# Fitting a nanobody to a Streptomyces STAS domain

The target is a STAS domain-containing protein from Streptomyces: MHSFPDHTFSLATSTDSAGDVSITITGDLDYDTSDELLATAERQLERRPAPRHLRLDCARLAGCDSAGLSILLMIRRRADVTGTRLHLDNRPAALERVLGITGTLAHFTDAPAPERPAPEQPAPGQP

The starting binder is a nanobody (VHH): EVQLVESGGGVVQPGGSLRLSCAASGFTFSDYAMSWVRQAPGKGPEWVSSILPIDGRTLYADSVKGRFTISRDNSKNTLYLQMNSLRPEDTALYYCARDLDLMKVVQGEISDSHSSQGTLVTVSS

Structure prediction before any mutation:
């Protein structure tokens, strides 16, 4: 993880006492930065035991292009493999609207709709 | 040096079809998500569709689902939009974009990575 003073992208990871992981995203999620987020999320999902919840704190997310959206969907798919619930916390209004117009919001807000474990499910992020 | 050139626009009647093309150069086309955006006269930009580089997943605005199909041919560095069942509200300047910042689009802004003139689609009887 690395950031520049004027146009910073940074990730901060924390783990609570229950083993749940939060990643705080600052800056633009785009082609140049999405692989860093994916790699960071994958390291957390590969823990043994895997976290029960992975939270992406989006309060400081400044931008998101289609590559960024693709990585969020990929992280959702990877979390499903480990049985981890993915949350996008503190979504800015612009991100909410992006998720709405792209038809992807349900992929990130259906965590309370729970337990229809479909073991042979195709990639859940693919409509 | 990044260049995107749209073509295929024109005048059609409601219910008609058009296929738009976007010829790309100056970058490794297959590595990037590509998008179509449209802007109707007097309105802000509206995201239409994207095709992702990972797995090739396609995404569509609800207003065009079932009528428009985005595709790409990486061997020709070309992005396509097949538009069927066209309606008057589809009338707009259509342009393609690499690395479209969707949060800026929904706020009425266009990313600086947009470098093309677009192609005009007019749907009228």

The site combines a target loop, Leu61 to Asp65, with a helical stretch from Ser66 to Arg77 and a largely nonpolar helical surface around Ala94, Val98 and Ile101. Numbering runs sequentially along each chain, without an antibody scheme.

All structures and binding outcomes here are computed, not measured. Each candidate is made from the best design so far, the baseline, and compared with it.

## CDR2 and the Ser66 helix

Q: Binder Leu52 rests against target Ser66 and Ser70. Does L52Y damage predicted binding?

A: It does, severely. The candidate cannot be placed on the target with confidence, so its contacts are unknown. Tyrosine's ring may be too bulky this close to the helix.

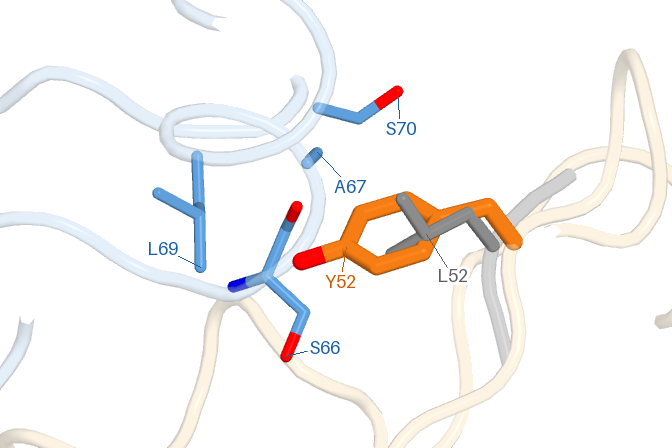
L52Y is overlaid on the baseline pose, with the old side chain gray, the new one orange, and target Ser66, Ala67, Leu69 and Ser70 blue. Throughout, dashed lines are the polar contacts of just the one model drawn; the text follows the consensus of the predictions, so the two can differ.

Q: Binder Pro53 makes no consistent target contact. Is P53V a gain, a loss or neutral?

A: A predicted gain, and P53V enters the baseline. Valine makes no lasting contact either, but neighbouring Ile54 now meets target Ser70 and Met74, while binder Leu102 loses target Asp65. Removing proline's backbone constraint may let the loop settle against the helix.

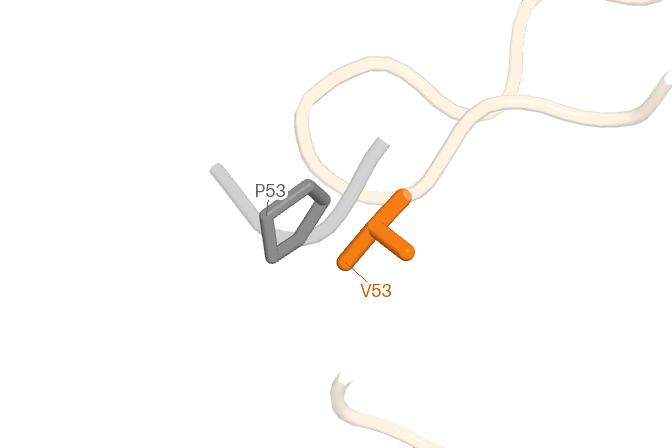
P53V is shown with no target residue near enough to draw.

Q: Binder Ile54 now touches target Ser70 and Met74. Does the I54L candidate lose affinity?

A: Yes, predicted affinity falls sharply, and no reliable pose emerges. The two side chains are the same size but branch differently, so shape may matter in these particular surroundings.

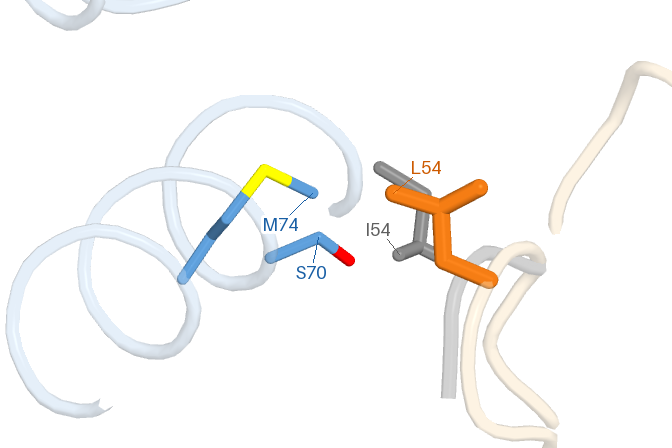
I54L is overlaid on the baseline pose beside target Ser70 and Met74.

## Around target Tyr31 and Arg77

Q: Binder Tyr32 has no steady partner on the target. Does Y32H harm binding?

A: It doesn't; predicted binding improves, and Y32H joins P53V in the baseline. Binder His32 and Asp99 both come against target Tyr31, perhaps because the smaller ring allows a closer approach. Binder Asp55 also gains a salt bridge to target Arg77, although binder Arg57 now sits near that same positive charge.

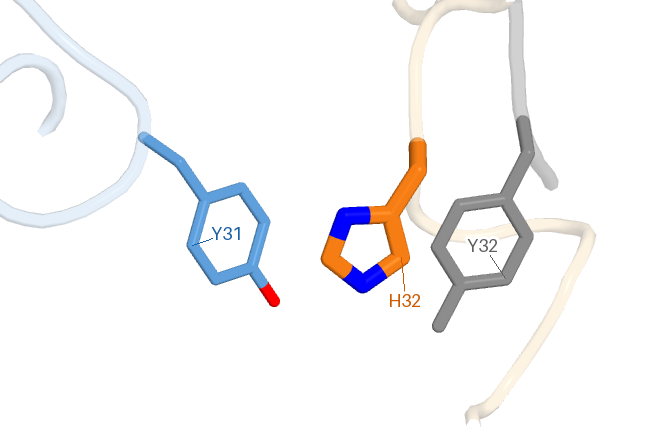
Y32H appears beside target Tyr31.

Q: Besides sitting near target Arg77, binder Arg57 touches target Leu73 and hydrogen-bonds to target His107. Binder Asp31 grazes target Tyr31, and binder Ser111 has no regular contact. Do D31E, R57K and S111T add up to a gain, a loss or neither?

A: A predicted loss. Lys57 keeps only the Leu73 contact, while Glu31 and Thr111 behave like their predecessors. Binder Leu102 loses target Asp65, a contact present again in this baseline, and binder Met103 loses a backbone hydrogen bond to target Cys64. The missing bonds may contribute, but no single edit can be blamed.

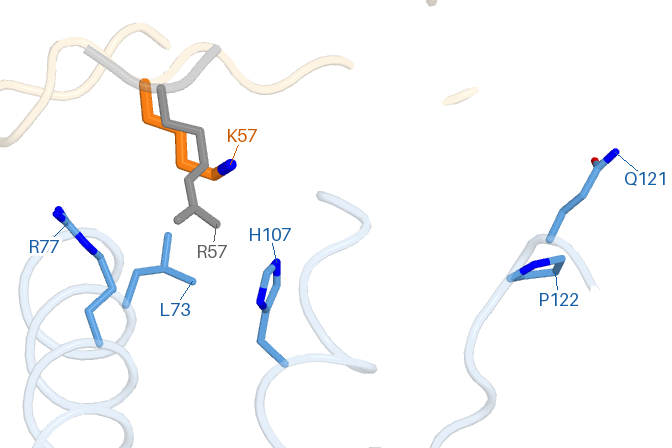
R57K is shown with target Leu73, Arg77 and His107.

Q: R57I replaces the same arginine, while D112V and S113H change binder residues without stable target contacts. Does this candidate lose affinity?

A: Yes, predicted affinity drops. Ile57 only brushes target Leu73, and its side chain cannot hydrogen-bond to target His107. Val112 and His113 find no partners, though they could affect the binder's own structure, so the cause stays open.

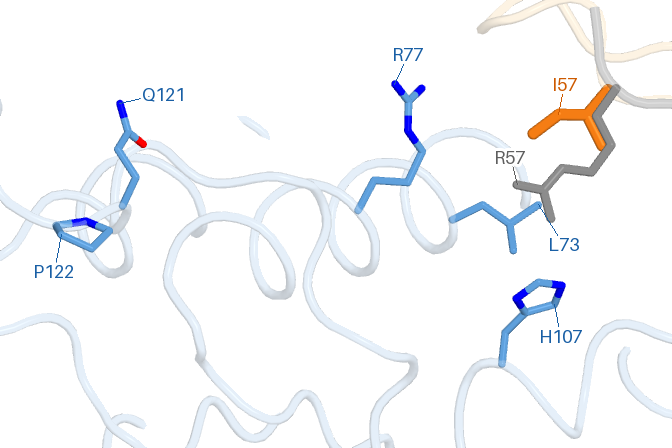
R57I is shown with target Leu73, Arg77 and His107.

## The Val98 patch and the Arg77 edge

Q: Binder Val106 nestles among target Ala94, Arg97, Val98 and Ile101, and its backbone hydrogen-bonds to Arg97. Does V106Y damage binding?

A: It does; predicted binding suffers badly. Tyr106 touches only Arg97 and Ile101. Binder Asp101 gains contacts along target Gly63 to Asp65, but binder Leu102 comes away from target Asp65, Ser66 and Leu69. The ring probably overfills valine's space and shifts the binder's CDR3 loop.

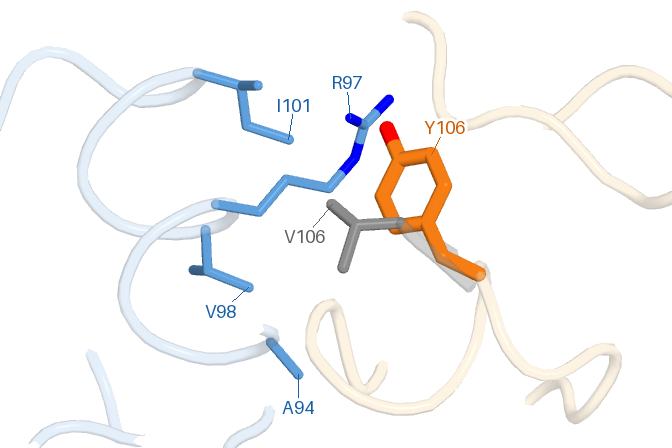
V106Y appears with target Ala94, Arg97, Val98 and Ile101.

Q: Binder Asp55 forms the salt bridge with target Arg77. Is D55L a gain, a loss or neutral?

A: About neutral in the prediction, so the baseline keeps aspartate. Leu55 lies against Arg77, while binder Arg57 leaves both that arginine and target Leu73. Nonpolar contact and reduced repulsion may offset the lost salt bridge.

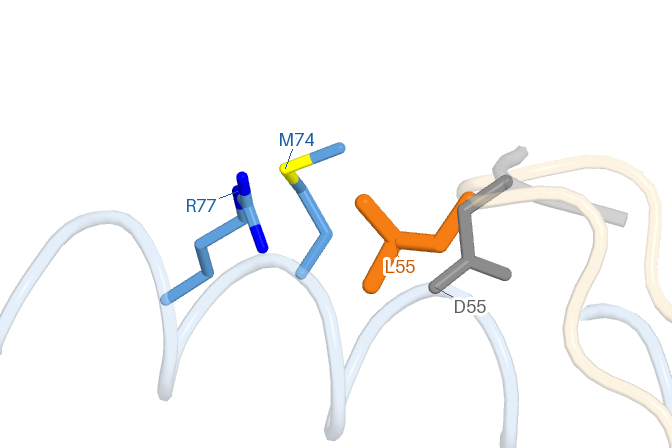
D55L appears beside target Met74 and Arg77.

Q: Binder Arg57 contacts target Leu73 and His107, close to target Arg77. Does R57Y cost affinity?

A: No, predicted affinity is roughly preserved, and the baseline stands. Tyr57 keeps the Leu73 contact and the His107 hydrogen bond without the like charge. Binder Ile54 loses a contact with target Ile71, which may cancel any benefit.

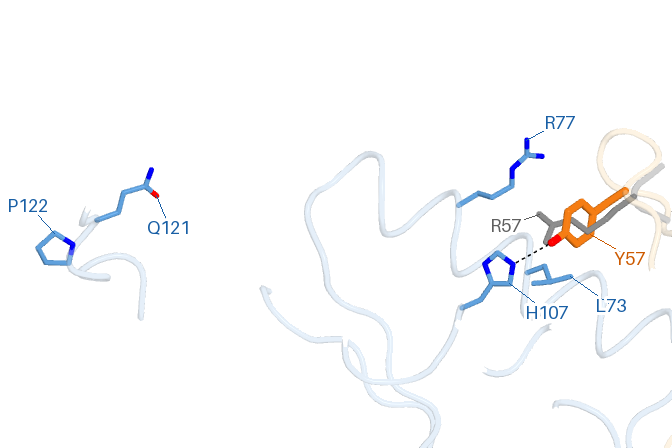
R57Y is shown with target Leu73, Arg77 and His107.

Q: V106W replaces the binder valine seated among target Ala94, Arg97, Val98 and Ile101. Does it hurt binding?

A: It does; modelled binding is far weaker. Trp106 reaches only Arg97. Binder Ser50 gains a hydrogen bond to target Ser66, but binder Leu102 again loses target Asp65, Ser66 and Leu69. The same pattern with both aromatics suggests a size limit.

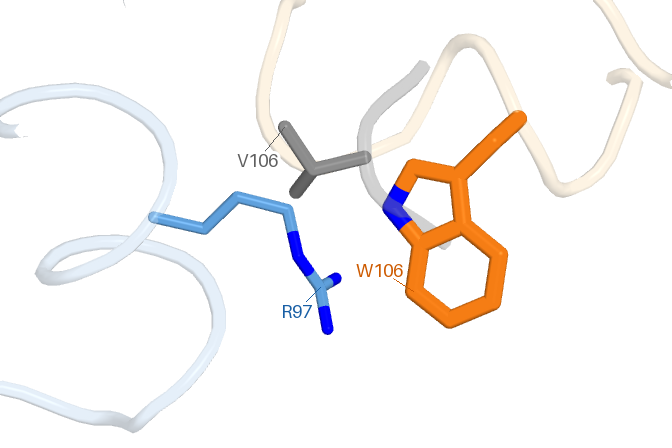
V106W is shown by target Arg97, with the old binder overlaid on the new pose.

## Facing target Ser66 and Ala94

Q: Binder Leu52 meets target Ser66 and Ser70, while binder Ser111 and Asp112 lack steady contacts. Are L52Y, S111N and D112G together a gain, a loss or neutral?

A: A large predicted loss. Tyr52 touches target Ser66 and Leu69, and the other new residues remain unengaged. Binder Ile54, Arg57 and Asp99 lose target Ile71, Leu73 and Tyr31, respectively. Since L52Y alone also fares poorly, crowding by tyrosine is the likeliest cause.

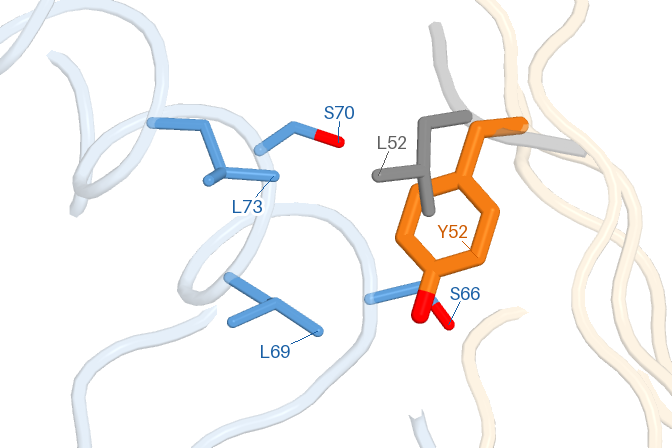
L52Y appears with target Ser66, Leu69, Ser70 and Leu73.

Q: Binder Ser35 makes only glancing contact with target Ser66. Does the S35A candidate lose affinity?

A: Yes, and the predicted loss is large. Ala35 has no consistent contact. Binder Asp101 gains a hydrogen bond to the backbone of target Cys64, while binder Leu102 loses target Asp65, Ser66 and Leu69. Serine's hydroxyl may help support CDR3, though its own target contact doesn't explain so large an effect.

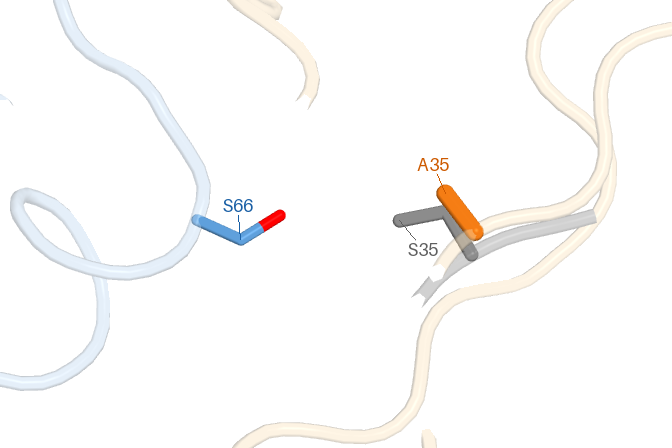
S35A appears beside target Ser66.

Q: Binder Gln107 leans on target Ala94. Does Q107W damage binding?

A: It does; computed binding is much worse. There is no trustworthy pose to inspect, so poor accommodation of the large indole ring is only a guess.

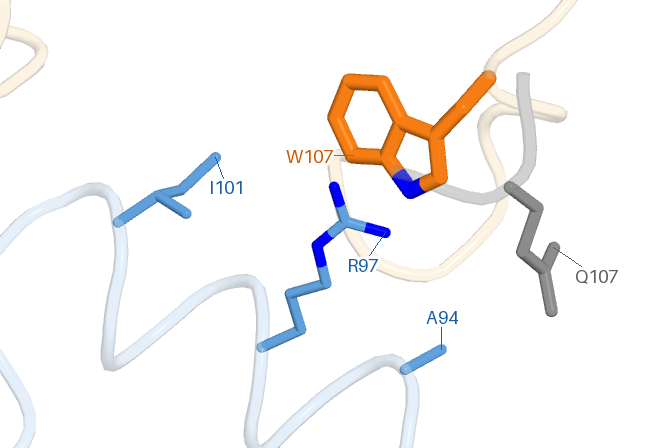
Q107W is overlaid on the baseline pose near target Ala94, Arg97 and Ile101.

## Along the helix from Ser66 to Arg77

Q: Binder Ala33 touches target Ser66, binder Ile54 covers target Ser70, Ile71 and Met74, and binder Arg57 contacts target Leu73 and His107. Do A33E, I54L and R57I make a gain, a loss or neither?

A: A large predicted gain, and all three enter the baseline. Glu33 reaches target Ser66, Ala67 and Ser70, hydrogen-bonding to Ser70. Leu54 sits farther along the helix, on target Leu73, Met74 and Arg77. Ile57 just skims Arg77, losing the His107 bond but also the repulsion.

I54L and R57I each appear in earlier losses, so context evidently matters. Glutamate may anchor a placement that suits leucine, but this candidate isolates none of the edits.

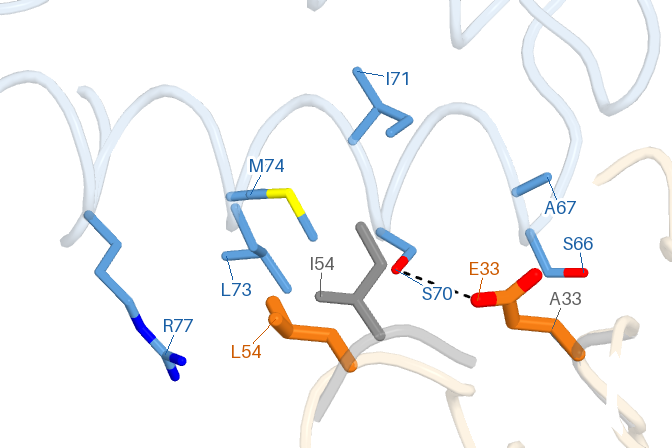
I54L and A33E appear along target Ser66, Ala67, Ser70, Ile71, Leu73, Met74 and Arg77.

Q: Binder Glu33 hydrogen-bonds to target Ser70, binder Asp55 pairs with target Arg77, and binder Asp112 has no steady partner. Does a candidate with E33A, D55G and D112I lose affinity?

A: Yes, predicted affinity falls steeply. Ala33 retains only target Ser66, and neither Gly55 nor Ile112 holds a contact. Binder Leu54, Asp99 and Leu102 lose target Arg77, Tyr31 and Ser66, respectively. This fits an anchoring role for Glu33, although the lost salt bridge or glycine's flexibility could also contribute.

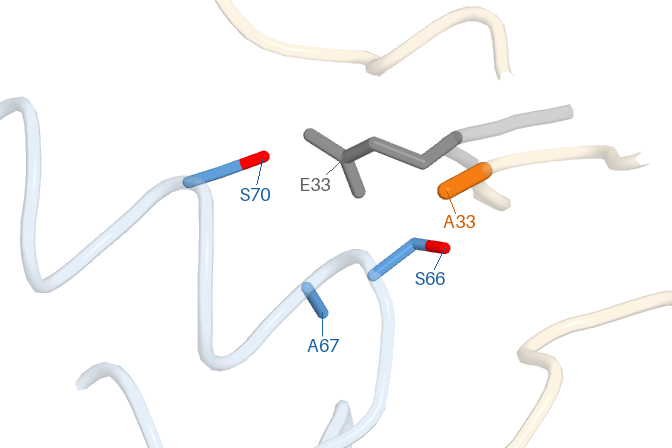
E33A appears beside target Ser66, Ala67 and Ser70.

## The whole interface

The best design carries Y32H, A33E, P53V, I54L and R57I. It is predicted to bind far better than the start, with a confidently modelled interface.

Its sequence is: EVQLVESGGGVVQPGGSLRLSCAASGFTFSDHEMSWVRQAPGKGPEWVSSILVLDGITLYADSVKGRFTISRDNSKNTLYLQMNSLRPEDTALYYCARDLDLMKVVQGEISDSHSSQGTLVTVSS

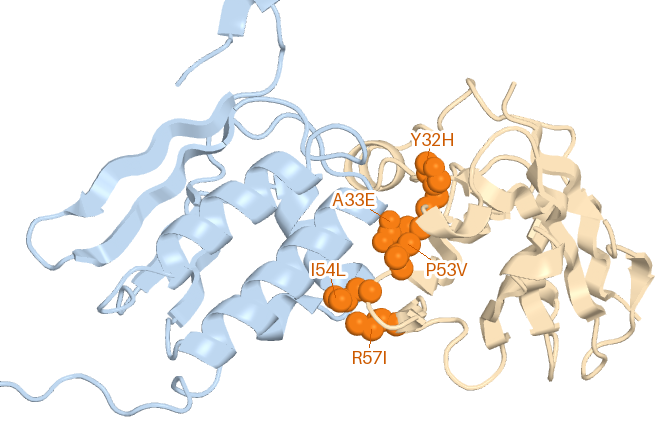
The final complex shows the target in pale blue and the binder in pale orange, with side chains that differ from the start as orange spheres.

The predictions favor a binder that pairs backbone with the target loop and sets aliphatic side chains beside it. Binder Leu102 and Met103 make backbone hydrogen bonds with target Cys64, as binder Leu100 does with target Ser66. Leu102, Met103 and a compact Val106 together cover target Ala94, Leu95, Val98 and Ile101, with binder Trp47 on target Ile101 and Thr102.

Along the Ser66 helix, they favor a hydrogen-bond acceptor, binder Glu33, in combination with nonpolar Leu54 and Ile57, plus leucine at 52 and valine over proline at 53. At the edges, binder His32 suits target Tyr31, while binder position 55 can meet target Arg77 with either aspartate or leucine.

They disfavor large aromatics at binder positions 52, 106 and 107, and removal of the Ser35 hydroxyl. Edits that loosen binder Leu102 from target Ser66 and Leu69 deserve particular caution, since that shift repeatedly accompanies much weaker predicted binding.